The starting design is a nanobody aimed at a response regulator transcription factor from Paraburkholderia, and it sits against a mostly helical surface.

Target sequence: MKGGAVDFLIKPFDEDVLMRAVDAALARAHVLRKEAQGAAALQALYQSLTPREQELLPLLASGLSNKQAAAVLGITEYTVQVHRGHVMIKMQADSFATLVKKASKLQLERSSTTTFDV

Starting nanobody: QVQLQESGGGLVQPGGSLRLSCAASGFNIGYVAMGWFRQAPGKEREFVAASNQFRGTTNYADSVKGRFTISTDNAKNTVYLQMNSLNSGDTAVYYCAAGPAGRRLRRSPSSYTYWGQGTQVTVSS

The two are predicted to dock like this:
Amino acid sequence: MKGGAVDFLIKPFDEDVLMRAVDAALARAHVLRKEAQGAAALQALYQSLTPREQELLPLLASGLSNKQAAAVLGITEYTVQVHRGHVMIKMQADSFATLVKKASKLQLERSSTTTFDV
Amino acid sequence: QVQLQESGGGLVQPGGSLRLSCAASGFNIGYVAMGWFRQAPGKEREFVAASNQFRGTTNYADSVKGRFTISTDNAKNTVYLQMNSLNSGDTAVYYCAAGPAGRRLRRSPSSYTYWGQGTQVTVSS
């Protein structure tokens, strides 16, 4: 069923009102497309991480120190430092603050899905 | 300094309800797997429920499904366990635990690194 049923058009039809509605819809569609592209790109970066790097990313965002993250993962602090470097590069984060921002965006996307699915 | 502090335990009648709280400090619970375990006298610590907000998953032991609900309040950095329809088999010390928000939610106590002191729940008939 198309939502575009125009069964109630009254003559005369105001072309200016229609054009403004079309323009607003196109502007809204561009914003939504840009947001979706940004989210997909971030998810792709996350998926490029190795399983170990994927485990480390949230621990770093949690505020745990490298020593504490190492204890949680059962690895050395040196290994955490190496993985952290790889995570920064692969996530295209030029600062730790940027990495935390990206982790927050990933969490919000997953929490939305979980709210509806669980 | 990582700390987990449970509260809300007590004595309750069969069929009753309790809500346990676990206040966390030193880390953001939104990025760590949070679990509830319990230990009855003379028994091993057993899995009850877990939540991994970063991966968007939850898991419950079969014995508590439908009766217990794990939830979080990130603003208070606190995890809850709502326990309904309690029976004598639920009598135990309940522990809050924190572990890796890895690829899958873990049920083994050995997968969790930080533990609270525990809170006693007693269901008496």

Numbering is sequential along each chain. The structures and binding effects are computational predictions, with no experimental measurements behind them.

From the binder's CDR1, F27 and N28 meet the target around S62, while Y31 lies across P58, A61, S62, A103 and Q107. F54 of CDR2 rests on a neighboring, largely hydrophobic patch, and P100, T113 and Y114 of CDR3 gather around target V72. Each round mutates the parent, meaning the best design so far.

We begin with F54M+G102P. F54 packs against target Y46, P58, L106 and Q107, and G102, in CDR3, grazes E55. Bearing these mutations, the binder is predicted to bind much less strongly, and it has no reliable pose. Losing the ring or stiffening the loop could each be responsible.

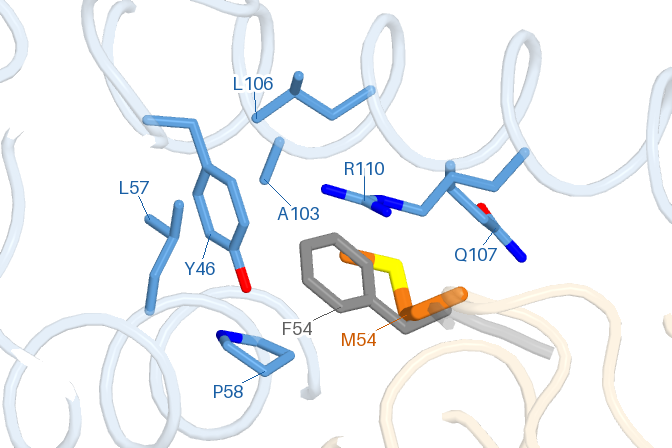
F54M overlaid on the parent's pose near target Y46, P58 and L106, with the old side chain gray, the new one orange and target residues blue. Throughout, dashed lines are the polar contacts of just the one model drawn; the description keeps to bonds found in a majority of the models.

Round two is Y31H+F54W+G56E+Y114D. Besides its packing, Y31 hydrogen-bonds to target Q107 and the S104 backbone. F54 covers its patch, Y114 touches V72, and G56 in CDR2 has no steady partner. The prediction is far worse than the parent's, without a convincing pose. With aromatics changed in every CDR, we cannot single out a cause.

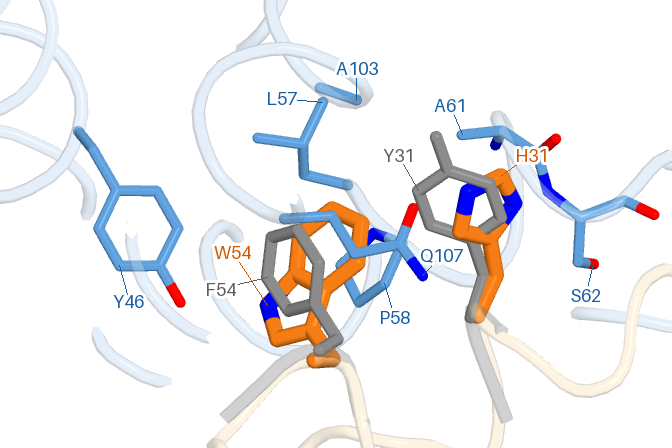
F54W and Y31H overlaid on the parent's pose, with target Y46, P58, S62 and Q107.

F27L+G56D alters the ring lying on target S62 and L64, along with the non-contacting glycine. With both in place, predicted binding falls sharply and the placement becomes uncertain. Leucine may cover too little surface, though the aspartate could also disturb CDR2.

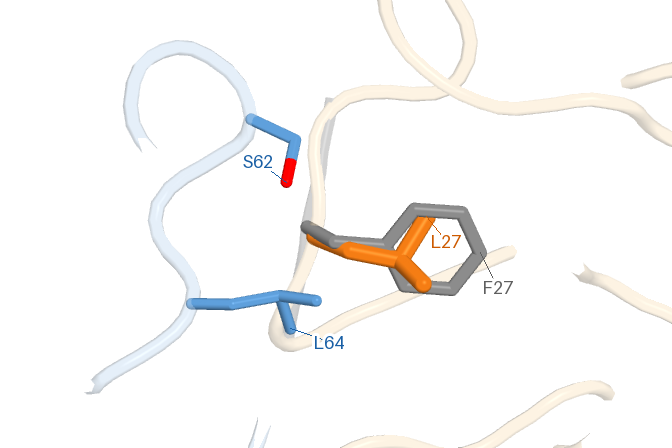
F27L beside target S62 and L64.

Next is G30P+G102D. The backbone of G30, in CDR1, hydrogen-bonds to target Q107, and G102 brushes E55. Against the parent, the pair is computed to be much weaker, with no dependable pose. Proline restricts the backbone, and aspartate would put a negative charge beside E55; either might hurt.

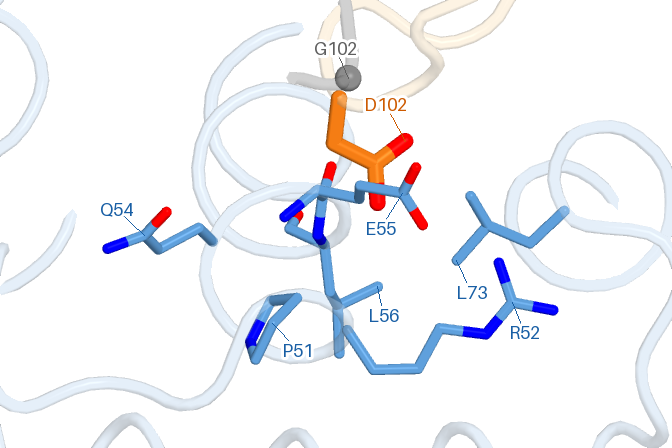
G102D overlaid on the parent's pose near target R52, Q54 and E55.

N28D changes a residue that packs on target S62 and shares a backbone-to-backbone hydrogen bond with it. The model gives an improvement, and this becomes the parent. D28 makes the same contacts, so they do not explain the gain. Its charge may help while its shape stays close to asparagine's.

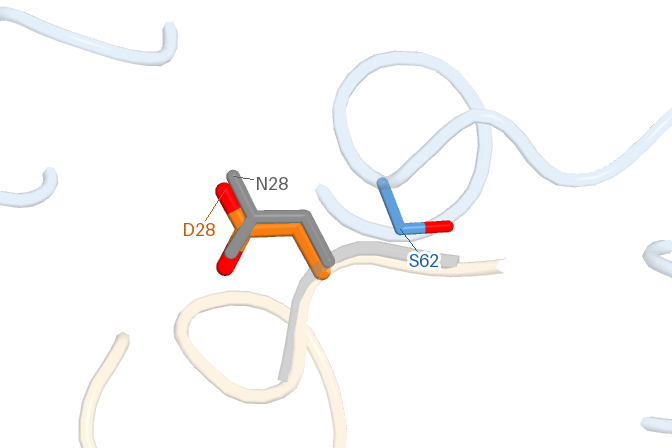
N28D beside target S62.

T57S trims a CDR2 residue with no steady target contact. The binder is predicted to bind about as strongly as before, and the parent stays. Serine is equally unengaged, which probably explains the tolerance, although F27 loses its contact with target S62 and Y31 with S104.

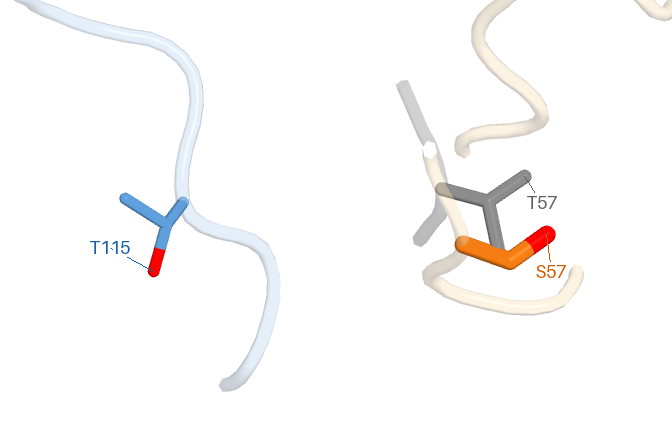
T57S with target T115.

In D28E+F54L+L105M+T113P, D28 starts on target S62, F54 on its hydrophobic patch and T113 on A71 and V72, while L105 in CDR3 has no regular contact. The computed result is far worse, and no pose can be trusted. Several contact sites change at once, so the cause is unresolved.

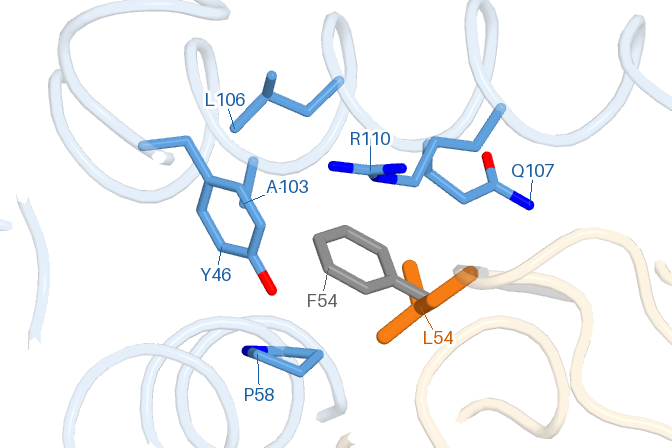
F54L overlaid on the parent's pose among target Y46, P58, L106 and Q107.

Now F54M comes alone, replacing the ring against target Y46, P58, L106 and Q107. With methionine there, predicted binding drops steeply and the binder finds no clear placement. Hydrophobicity alone is evidently insufficient. The patch seems to suit phenylalanine's particular size and flat shape, consistent with the leucine and tryptophan variants.

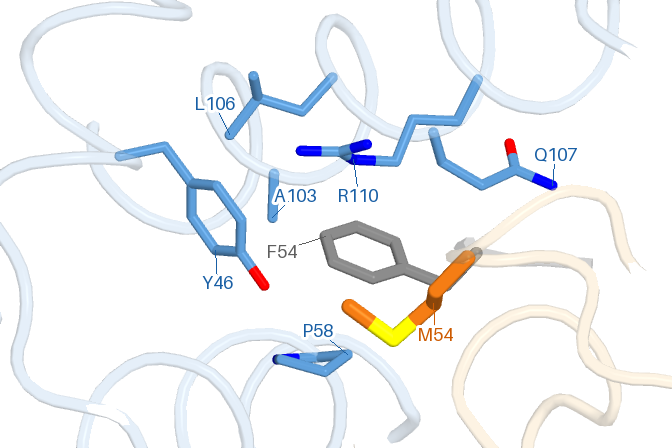
F54M overlaid on the parent's pose among target Y46, P58, A103 and L106.

Y31L+A101E changes the tyrosine spanning target P58, A61, S62, A103, S104 and Q107, plus a CDR3 alanine on P58. The variant is predicted to be much weaker than the parent, its pose unresolved. Leucine may not bridge that surface, and glutamate may sit poorly near target E55.

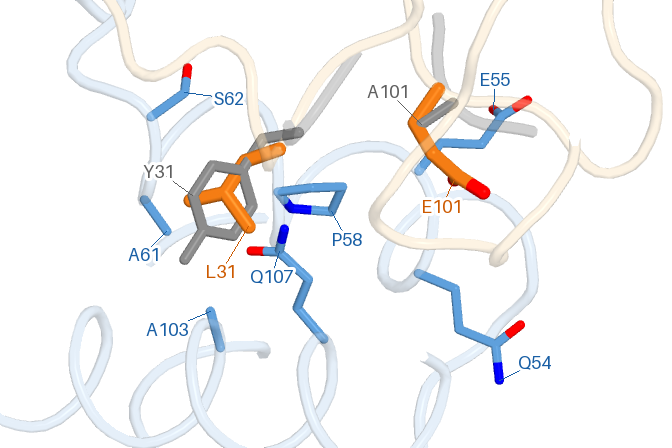
Y31L and A101E near target E55, P58, S62 and Q107.

D28G+G102D involves the residue bonded to target S62 and the glycine skimming E55. The calculation shows a large regression, again without a credible pose. Both variants carrying D102 fare badly, as charge repulsion would suggest, but neither isolates it, and G28 could loosen CDR1.

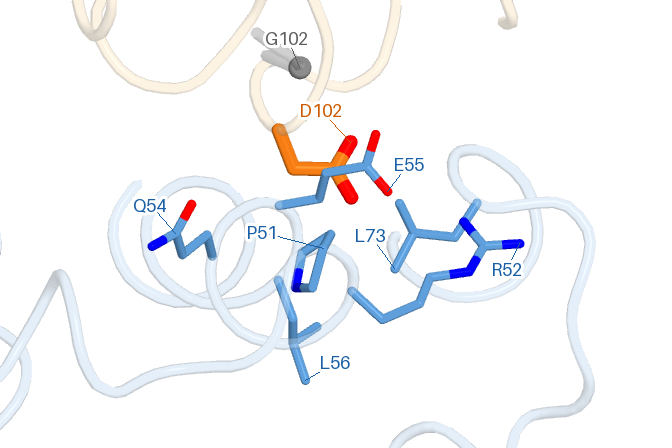
G102D overlaid on the parent's pose near target Q54, E55 and L73.

F27Q replaces the ring on target S62 and L64. Bearing glutamine, the binder is expected to bind far less strongly, and its position is uncertain. A flexible polar side chain probably cannot substitute for an aromatic face against L64.

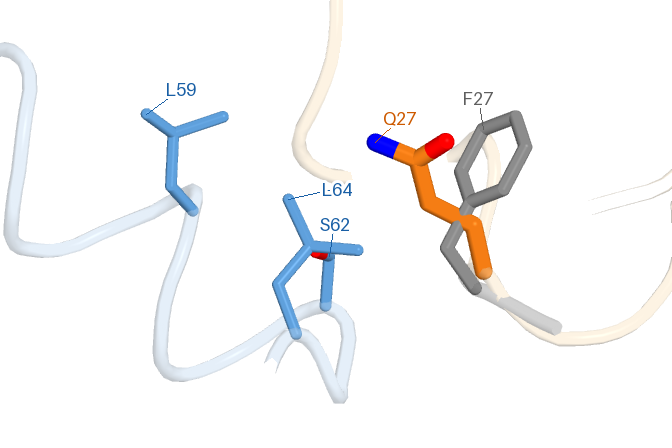
F27Q near target L59, S62 and L64.

V32I+G102T enlarges two marginal contacts: V32 in CDR1 only just reaches target L59 and S62, and G102 only just reaches E55. The prediction is better, and both mutations carry forward. I32 now packs on L59 and S62, and T102 on E55. Each plausibly fills a small gap without adding charge, though their shares cannot be separated.

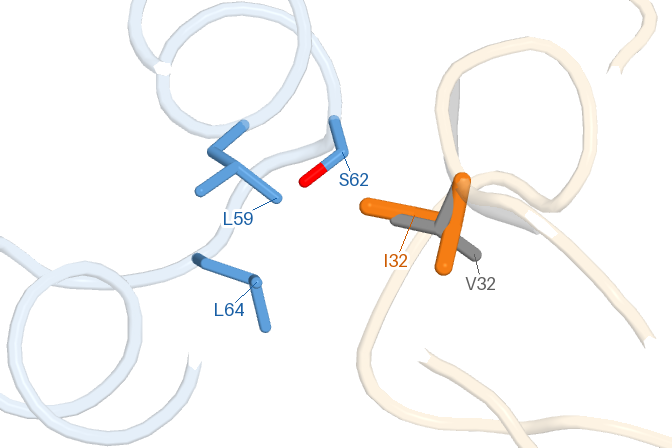
V32I near target L59, S62 and L64.

Then comes F27L+G99K+T102M+Y114T. In this parent F27 rests on target L64, T102 on E55 and Y114 on V72, which G99 of CDR3 grazes. With these mutations, modelled binding falls heavily. The pose shifts: L27, M102 and T114 have no steady contacts, I32 leaves L59 and S62, and F54 leaves Y46. K99 forms a salt bridge with target D117, to which the binder's L105 backbone also hydrogen-bonds, but these apparently cannot replace the lost packing.

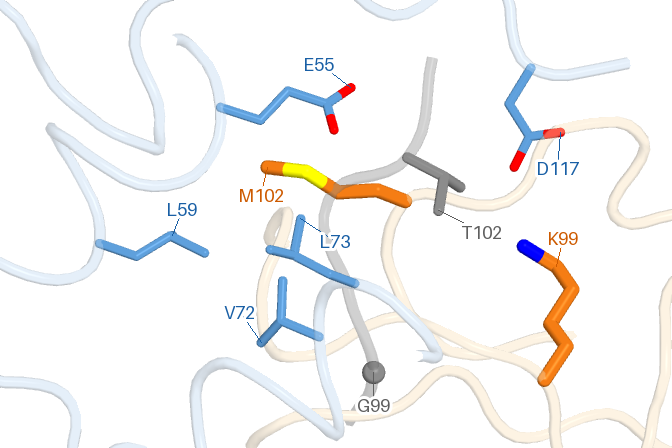
T102M and G99K with target E55, V72 and D117.

R107S changes a binder CDR3 arginine that makes no steady target contact. It is predicted to be roughly equivalent to the parent, which we keep. Serine also stays clear of the target, so this charge probably contributes little.

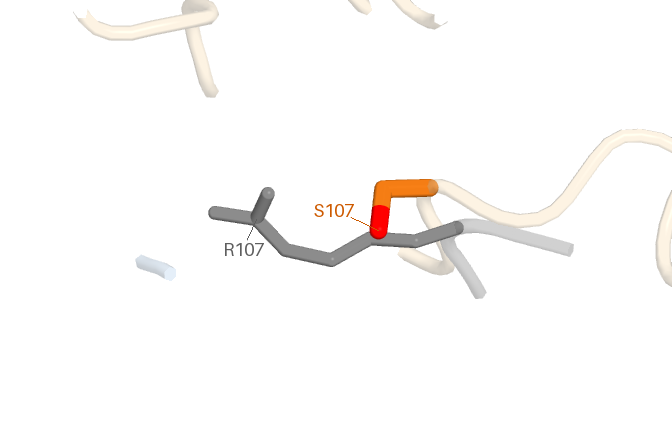
R107S, with no target residue close enough to draw.

I32S alters the side chain packed against target L59 and S62. The model reports a large step down from the parent. S32 has no steady contact, suggesting that hydrophobic reach matters here: serine misses L59, valine grazes it and isoleucine packs against it.

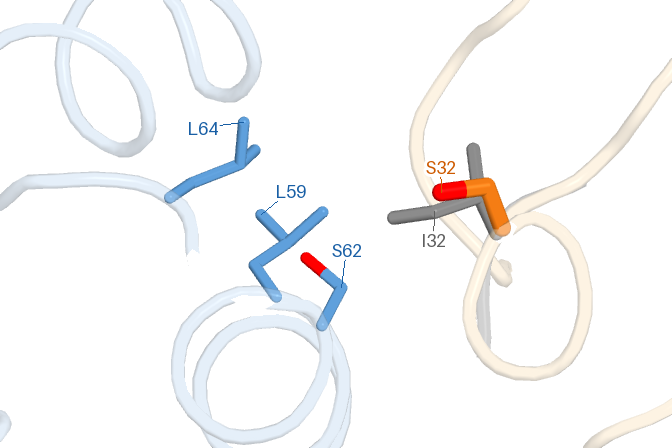
I32S near target L59, S62 and L64.

D28Y puts a ring at the position that packs and backbone-bonds with target S62. Bearing it, the binder is predicted to bind much less strongly. Yet Y28 keeps those contacts, and the G30 backbone gains a hydrogen bond to target Q107. The contacts leave the loss unexplained; a preference for a small acidic residue would fit everything tried here.

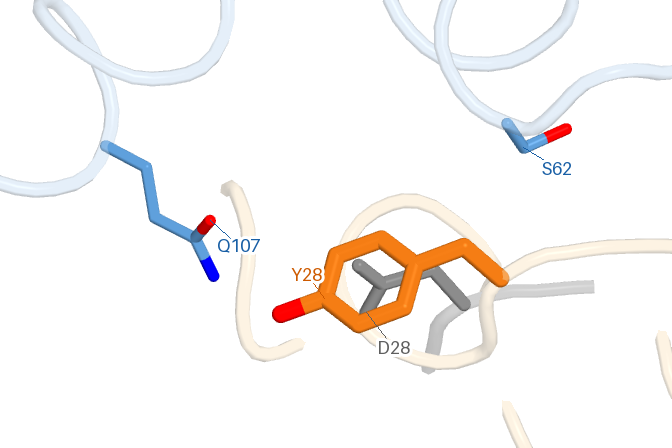
D28Y with target S62 and Q107.

In G30R+N52D+Q53G+A101G, G30 begins lightly touching target Q107, and A101 brushing E55 and P58. In CDR2, Q53 grazes Q107, R110 and S111, while N52 has no steady partner. The prediction improves on the parent, and all four are kept. R30 packs on Q107, D52 stays unengaged, G53 still grazes Q107 and R110, and G101 brushes only E55. The arginine's packing may contribute, but no variant isolates it.

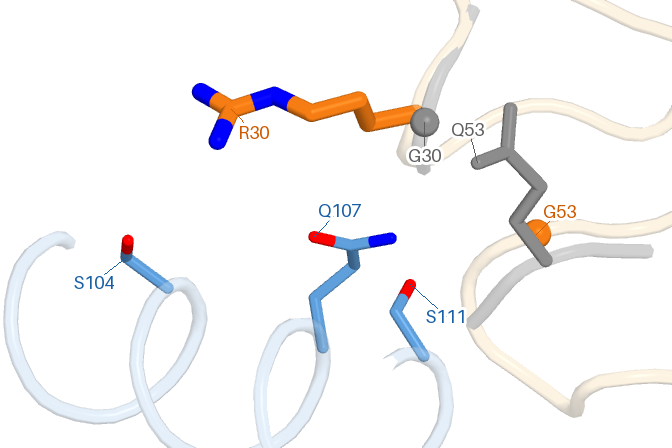
Q53G and G30R near target S104, Q107 and S111.

That variant is the best overall. It carries N28D+G30R+V32I+N52D+Q53G+A101G+G102T, has a confidently modelled interface, and is predicted to bind far better than the start.

Final nanobody: QVQLQESGGGLVQPGGSLRLSCAASGFDIRYIAMGWFRQAPGKEREFVAASDGFRGTTNYADSVKGRFTISTDNAKNTVYLQMNSLNSGDTAVYYCAAGPGTRRLRRSPSSYTYWGQGTQVTVSS

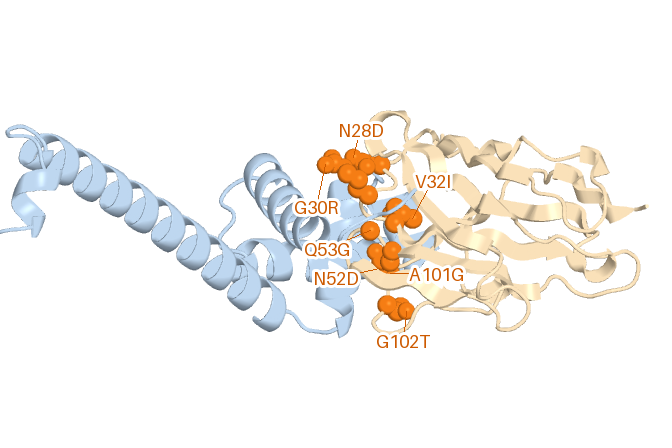
The final complex, with the target pale blue, the binder pale orange and side chains that differ from the start as orange spheres.

For this target, the predictions favor an aromatic core: binder F27 against target L64, Y31 across the surface from P58 to Q107, and F54 on Y46, P58 and L106. Single mutations support both phenylalanines, whereas Y31 changes only in combinations. They also favor aspartate at binder position 28 beside target S62, and a branched hydrophobe at 32 against L59. Threonine at 102 against target E55 and arginine at 30 against Q107 are compatible, with individual credit unproven, and binder P100, T113 and Y114 remain around target V72.

The predictions argue against making binder position 27 polar, 28 bulky or 32 small and polar, and against exchanging F54 for a flexible chain. More tentatively, they disfavor acids near target E55 and trading established packing for a new salt bridge. Modest additions around the preserved aromatic core fare best.